Biochemist: Which surface of our target, the Clp protease adapter ClpS, does this nanobody cover?

Target: MPQQQSDIRQKTRYKKPRMYKVTMHNDNITTMEFVIKVLIEIFHRTPDDAEQLMLKIHHEGSAMIGVYTYDMARTKVRTVTLMAQEKGFPLKTTYEPE

Starting nanobody: EVQLAESGGGLVEPGGSLRLSCAASGRISSISYMGWGRQAPGKQRELVATINSGGGTYYVDSVKGRFTISRDNAKNTVYLQMNSLKPEDTAVYYCNAIRPSSSFGASSSWGQGTQVTVSS

This is the structural model for those sequences.
């Protein structure tokens, strides 16, 4: 009898690390220049991609920046938070299971 | 410091075309990007197209191949040529202009909007 649906989900869960979606959120204080810098330096986007993502967040309120393992997502979000705090910006990035 | 005036919206049948214009005035020398967003009834505003100071363009997938953004630097004006219009394109279209030092969410980088309605 079929164990396929149970086995498939179990194998997928065990073979793949749980991935986390990182989202960056719009605010009225952080500068667009700073957002582009973060996207390039922390998220390794090309300048053109960083511009595109910044504009998407501006137009739409938020955008998914990338999908990473837990440790990578946590480290990136923490680094962005510290960089923003140093400049006095309330830039919010979040991570959650995909 | 930057004033934006949109025009060119209207009512058009599916498959038709419209050309939107956005004239920028004021402190325009530092503008890095100009572009268009749209907001359909009951939906969030979405990015449609942008053009940077070097002429690089971007389009959201749903309009790629149908819409063309261009600019006339002498007139400080960007255009959105919208071809093969569909009912799903019905929205208020907003122009914006972006300076590097502008605050991320500042509403002053948006125009007043122009209505585009595509209906059979």
């Amino acid at each position: 009898m079929p164990q396929q649906q149970s086995d498939i989900r179990q194998k997928t869960r065990y073979k793949k690390p749980r991935m986390y979606k990182v989202t960056m959120h719009n605010d009225n204080i952080t500068t667009m220049e700073f957002v582009i810098k973060v996207l390039i330096e922390i998220f390794h986007r090309t300048p053109d991609d960083a511009e595109q993502l910044m504009l998407k967040i501006h137009h739409e309120g938020s955008a998914m920046i990338g999908v990473y393992t837990y440790d990578m997502a946590r480290t990136k979000v923490r680094t962005v938070t510290l960089m923003a705090q140093e400049k006095g910006f309330p830039l919010k990035t979040t991570y959650e299971p995909e | 410091e930057v004033q934006l005036a949109e025009s060119g919206g209207g009512l058009v049948e599916p498959g038709g075309s419209l050309r939107l214009s956005c004239a920028a005035s004021g402190r325009i020398s530092s503008i890095s990007y100009m572009g268009w967003g749209r907001q359909a009834p009951g939906k969030q505003r979405e990015l449609v197209a942008t053009i940077n100071s070097g002429g690089g363009t971007y389009y959201v997938d749903s309009v790629k191949g149908r819409f063309t953004i261009s600019r006339d630097n002498a007139k400080n004006t960007v255009y959105l040529q919208m071809n093969s219009l569909k009912p799903e394109d019905t929205a208020v279209y907003y122009c914006n202009a972006i300076r590097p030092s502008s605050s991320f969410g500042a509403s002053s980088s948006w125009g007043q909007g122009t209505q585009v309605t595509v209906s059979s």

Structural biologist: It covers the target's loop from Asn26 to Thr31 and helical stretches around Met32 and from Glu51 to Glu60. Numbering is sequential along each chain, not an antibody scheme. All structures and outcomes here are computed, not measured. Each trial mutates the template, our best design so far.

Biochemist: What does Asn96Arg/Arg99Pro/Gly105Glu do?

Structural biologist: Asn96 rests against target His59, Arg99 grazes target Met32, and Gly105 shares a backbone hydrogen bond with target Asp27. Predicted affinity hardly moves, so the template stays. The nanobody shifts, and Arg96 hydrogen-bonds to target His58 while the Asp27 bond disappears. Gains and losses may cancel.

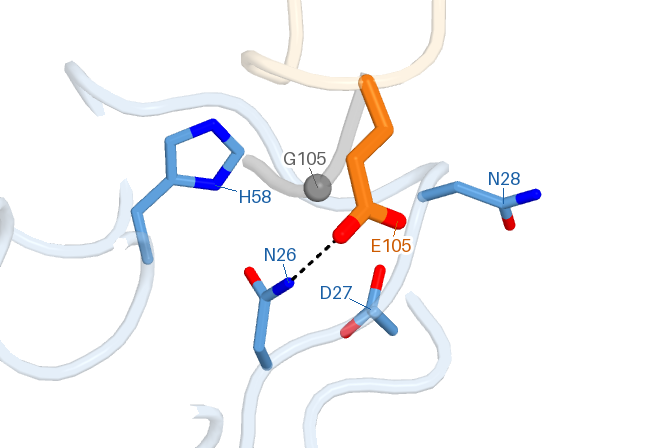
Gly105Glu, old residue gray and new orange, with target Asn26, Asp27, Asn28 and His58 in blue. In every panel, a dashed line is a polar contact in that particular model; the text goes by what most predictions agree on, which may be fewer bonds.

Biochemist: And Asn52Ser/Gly54Arg/Phe104Ile?

Structural biologist: Asn52 brushes target Glu51, Gly54 has no steady partner, and Phe104 sits among target Asn26, Thr30, Val35, Met54 and Ile57. Predicted affinity rises sharply, making this the template. In CDR2, Ser52 hydrogen-bonds to target Glu51, and Arg54 forms salt bridges with target Asp48 and Glu51. In CDR3, Ile104 occupies much the same largely hydrophobic pocket, keeping backbone bonds to target Thr30 and His58. Charge pairing and fit may both help, but this trial cannot separate them.

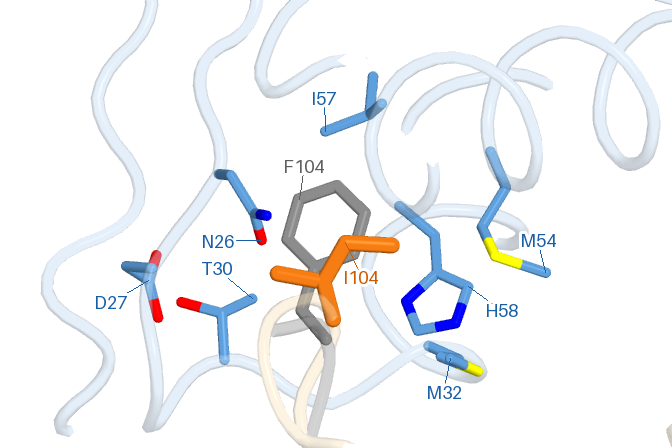
Phe104Ile among target Asn26, Thr30, Met54, Ile57 and His58.

Biochemist: What about Pro100Ala?

Structural biologist: Pro100, in CDR3, makes backbone hydrogen bonds with target Met32 and Glu33. The mutation is computed to be neutral and is not kept. Alanine retains only the Glu33 bond, suggesting that the ring is dispensable.

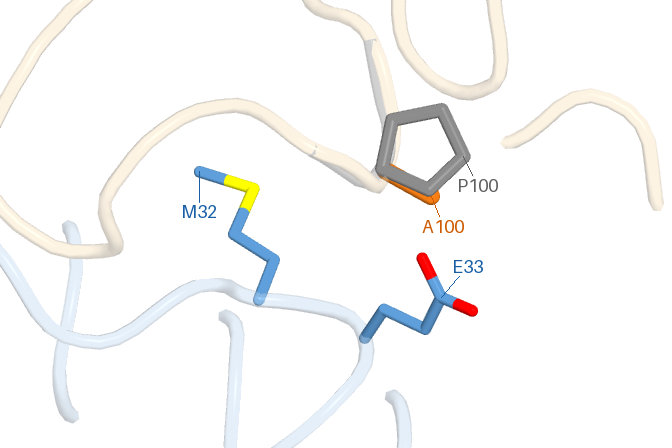
Pro100Ala beside target Met32 and Glu33.

Biochemist: And the reversion Ser52Asn?

Structural biologist: Ser52 hydrogen-bonds to target Glu51. Reverting is predicted to diminish binding. Asparagine makes that bond too, but contacts rearrange elsewhere, and binder Thr50 loses its bond to target His59. The smaller serine may let CDR2 settle better.

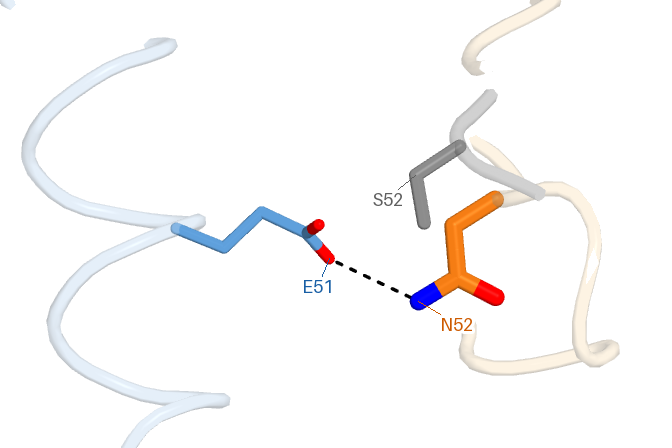
Ser52Asn next to target Glu51.

Biochemist: How does Ser103Trp fare?

Structural biologist: Ser103 lies against target Asn28 and Ile29, hydrogen-bonding to the former's backbone. Predicted affinity falls. Tryptophan keeps the packing without that bond, and binder Ile104 loses touch with target Met54, so its bulk may displace the loop.

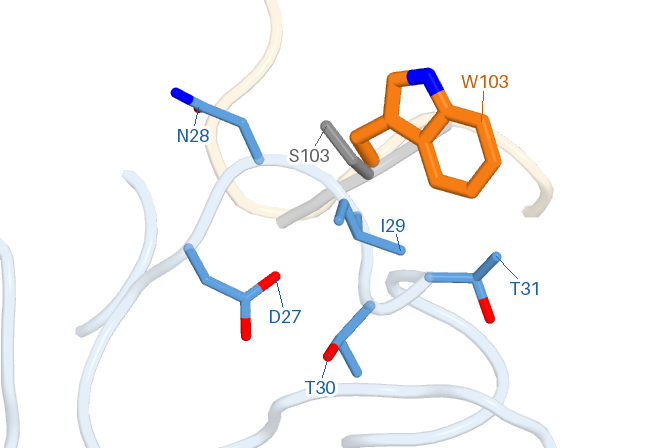
Ser103Trp along target residues Asp27 to Thr31.

Biochemist: What happens with Tyr33Phe/Ser102Pro/Gly105Ser?

Structural biologist: Tyr33, in CDR1, contacts target Met32, Glu51, Met54 and Leu55, while Ser102 and Gly105 bond to the target backbone at Met32 and Asp27. The combination is expected to reduce affinity greatly. No reliable binding arrangement emerges, so there are no new contacts to interpret, and no single mutation can be blamed.

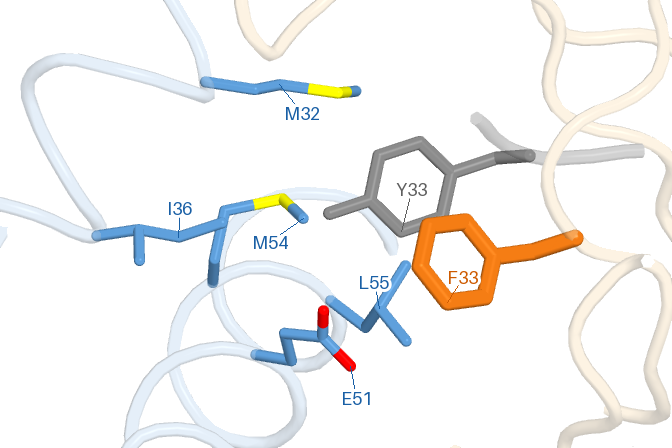
Tyr33Phe with target Met32, Ile36, Glu51, Met54 and Leu55.

Biochemist: And Thr50Asn, in CDR2?

Structural biologist: Thr50 touches target Leu55 and hydrogen-bonds to target His59. The swap is computed to be unfavorable. Asparagine preserves both interactions, but binder Tyr33 and Leu47 lose contact with target Met32 and His58, respectively. Its different shape perhaps disturbs the surrounding packing.

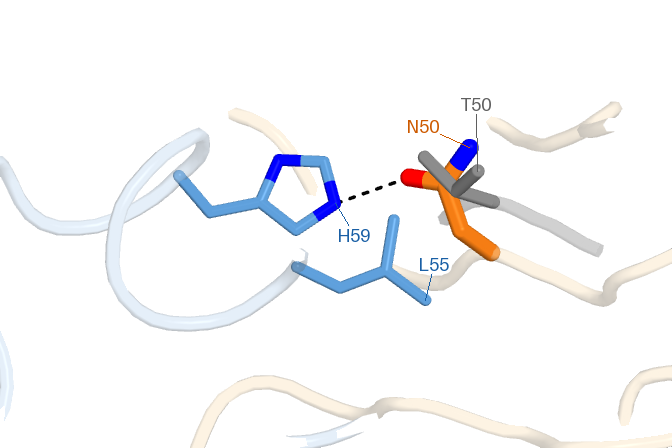
Thr50Asn beside target Leu55 and His59.

Biochemist: What does Ser102Trp do?

Structural biologist: Ser102 pairs its backbone with that of target Met32. Tryptophan is predicted to diminish binding. The bond survives, but binder Tyr33 and Leu47 again lose those contacts, hinting at an indirect cost of bulk.

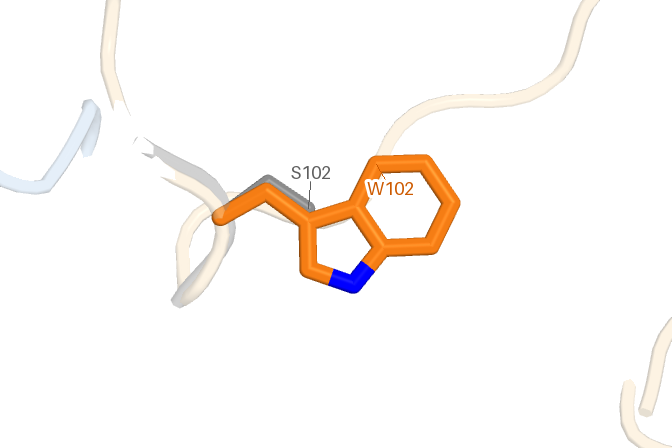
Ser102Trp, with no target residue near enough to draw.

Biochemist: What about Ile104Asn?

Structural biologist: Ile104 nestles in the pocket lined by target Val35, Met54 and Ile57. Predicted affinity falls. Asparagine keeps the backbone bonds and adds a hydrogen bond to target Asn26, yet loses Val35 and Ile57. The polar bond apparently cannot repay the lost hydrophobic packing.

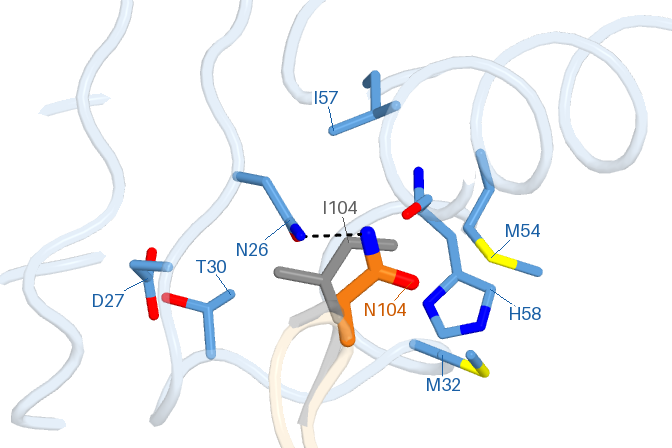
Ile104Asn among target Asn26, Met32, Met54, Ile57 and His58.

Biochemist: And Ile98Leu?

Structural biologist: In the template, Ile98 of CDR3 leans on target Met32. Leucine is predicted to boost binding greatly and joins the template. It reaches target His58 as well as Met32. Moving the branch point outward probably lets it span the two.

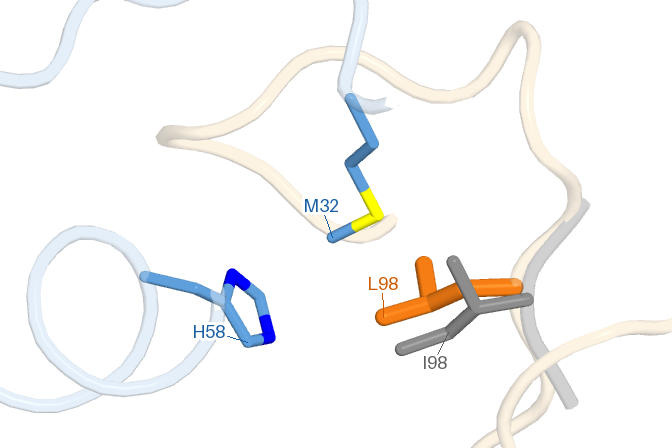
Ile98Leu with target Met32 and His58.

Biochemist: How does Ser102Arg fare?

Structural biologist: Ser102 still has its backbone bond to target Met32. Predicted affinity falls steeply. Arginine keeps that bond, and the contacts do not explain the drop.

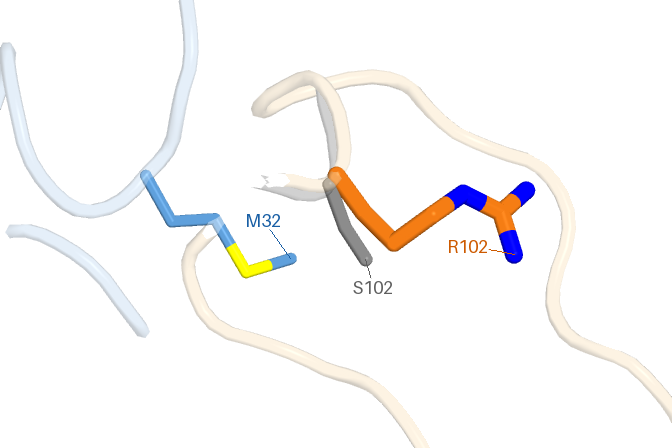
Ser102Arg near target Met32.

Biochemist: And Leu98His?

Structural biologist: Leu98 spans target Met32 and His58. Predicted affinity is essentially unchanged, and leucine stays. Histidine touches both partners too, so reach may matter more here than hydrophobicity.

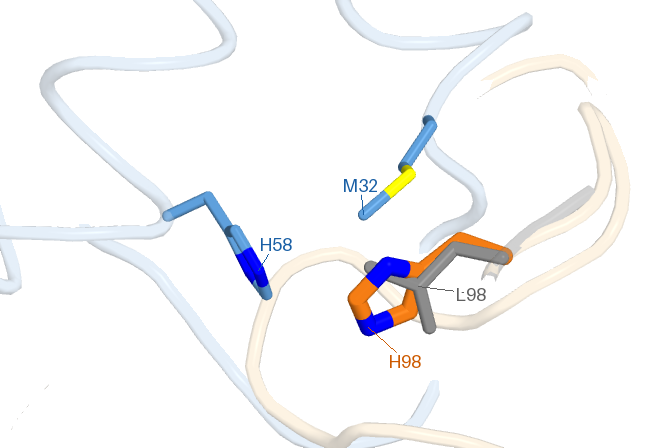
Leu98His with target Met32 and His58.

Biochemist: What happens with Gly56Ser/Gly105Tyr/Ala106Lys?

Structural biologist: Gly56 skims target Glu51 and Gln52, Gly105 bonds to target Asp27, and Ala106 grazes target Asn28. Together the mutations are expected to reduce affinity. Ser56 hydrogen-bonds to Glu51, Tyr105 adds packing against Asp27 and Asn28, and Lys106 only brushes target His58. Binder Ser103 loses its bond to Asn28. Crowding at the target loop is possible, though no mutation is isolated.

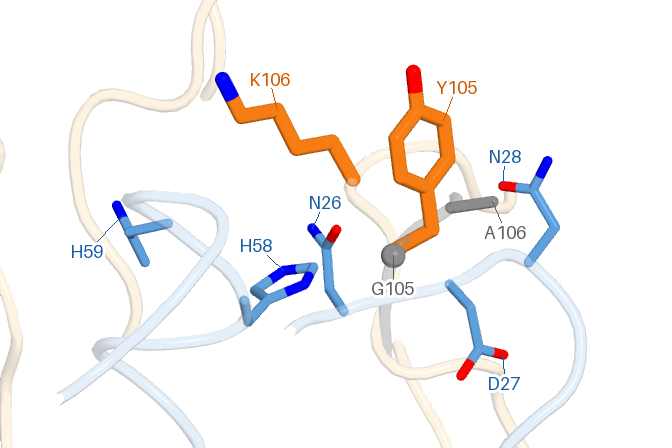
Gly105Tyr/Ala106Lys near target Asp27, Asn28, His58 and His59.

Biochemist: What about Ile104Pro?

Structural biologist: Besides filling its pocket, Ile104 makes backbone bonds to target Thr30 and His58. Proline is computed to be strongly unfavorable. It touches only target Met32 and His58, and both bonds vanish, as does that between binder Gly105 and target Asp27. With a compact ring and no amide hydrogen, proline probably spoils both packing and backbone pairing.

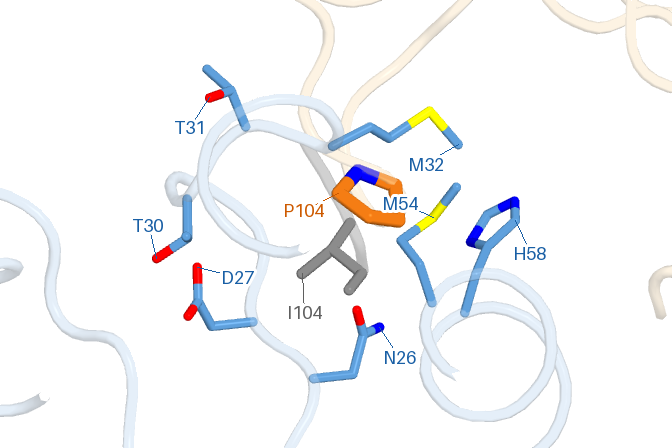
Ile104Pro among target Asp27, Thr30, Met32 and His58.

Biochemist: And Ser103Pro?

Structural biologist: Ser103 contacts target Asn28 and Ile29, with a hydrogen bond to Asn28. Proline is expected to enhance affinity and enters the template. Like tryptophan, it keeps the packing and loses the bond, but here the neighboring contacts survive. Its small ring may steady the loop in its bound shape.

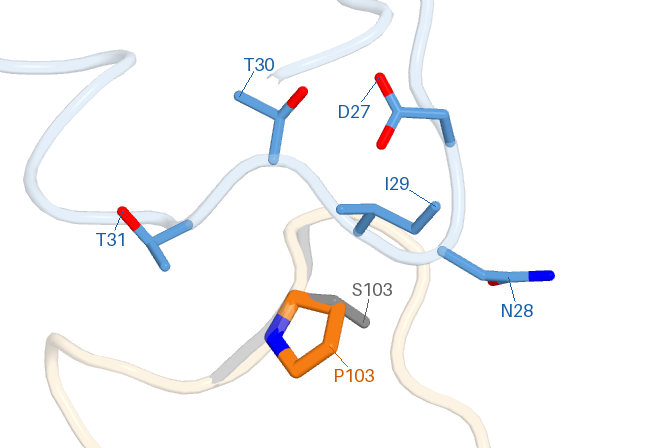
Ser103Pro along target residues Asp27 to Thr31.

Biochemist: What does Ser52Gly/Arg54Thr/Ser101Thr do?

Structural biologist: Ser52 bonds to target Glu51, Arg54 pairs with target Asp48 and Glu51, and Ser101 scarcely reaches target Thr31 and Glu33. Predicted affinity falls sharply. Thr54 hydrogen-bonds to both acids but cannot form salt bridges, Gly52 loses serine's bond, and Thr101 remains peripheral. Poorer complementarity with the acidic patch is plausible, though the effects are entangled.

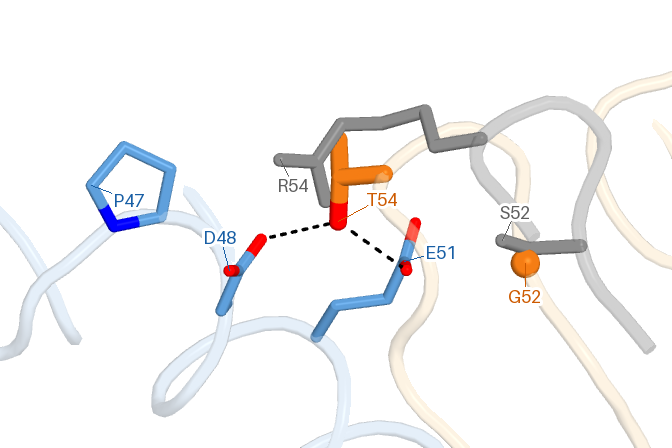
Ser52Gly/Arg54Thr beside target Pro47, Asp48 and Glu51.

Biochemist: How about Thr50Ser/Pro103Ser/Gly105Leu?

Structural biologist: Thr50 contacts target Leu55 and His59, Pro103 rests on target Asn28 and Ile29, and Gly105 bonds to target Asp27. This set is predicted to diminish binding greatly. Ser50 keeps threonine's contacts, Ser103 regains its hydrogen bond, and Leu105 presses against the target loop. However, binder Ile104 loses packing with target Asp27, Ile57 and His58. That disturbed fit and the loss of proline may both contribute.

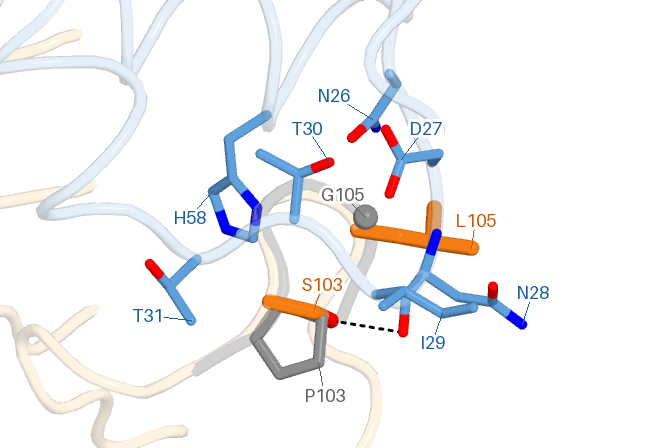
Pro103Ser/Gly105Leu with target Asn26 to Thr31 and His58.

Biochemist: And Ser102Gln?

Structural biologist: Ser102 holds target Met32 through the backbone. Glutamine is computed to be unfavorable. The bond persists, so the contacts offer no explanation, although tryptophan, arginine and glutamine together suggest a preference for something small.

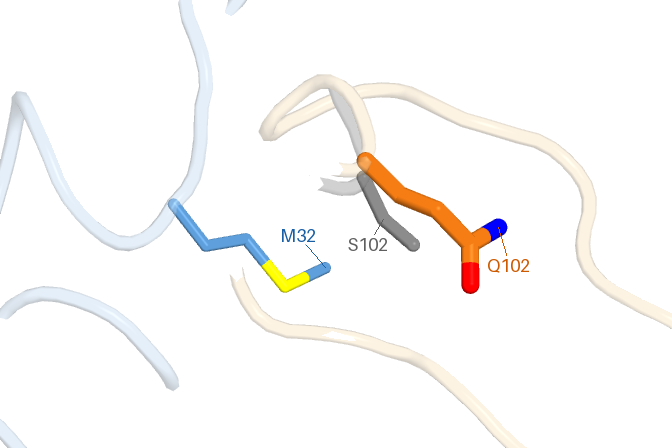
Ser102Gln near target Met32.

Biochemist: Which design comes out best overall?

Structural biologist: The one carrying Asn52Ser/Gly54Arg/Ile98Leu/Ser103Pro/Phe104Ile. Its interface is confidently modelled, and its predicted affinity is far above the starting nanobody's.

Final nanobody: EVQLAESGGGLVEPGGSLRLSCAASGRISSISYMGWGRQAPGKQRELVATISSRGGTYYVDSVKGRFTISRDNAKNTVYLQMNSLKPEDTAVYYCNALRPSSPIGASSSWGQGTQVTVSS

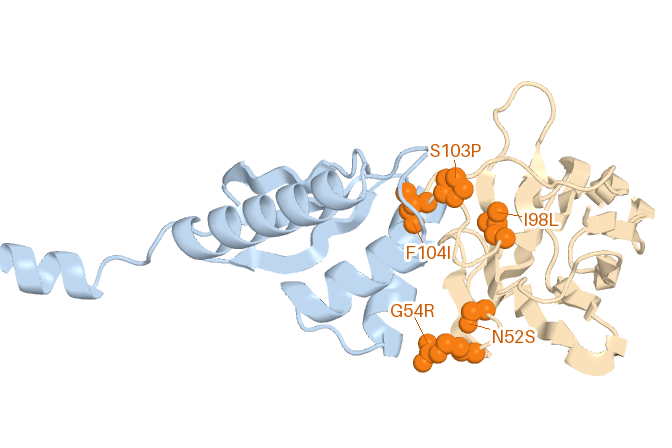
The final complex, target pale blue and binder pale orange, with side chains that differ from the start as orange spheres.

Biochemist: So what does this target want from a binder?

Structural biologist: The predictions favor a CDR3 that pairs its backbone with target Asp27, Thr30, Met32 and Glu33 and places a hydrophobic residue such as Ile104 against target Val35, Met54 and Ile57. Around it, they favor serine at 102, proline at 103, and leucine or histidine at 98 to span target Met32 and His58. In CDR2, they favor a small polar Ser52 and a positive Arg54 facing the target's acidic Asp48 and Glu51, plus Thr50 at target His59. Binder Tyr33 and Gly105 are sensible to keep, although they, like Arg54, are only ever changed alongside other residues. The predictions argue against asparagine or proline at 104, larger side chains at 102, tryptophan at 103, and asparagine at 50 or 52.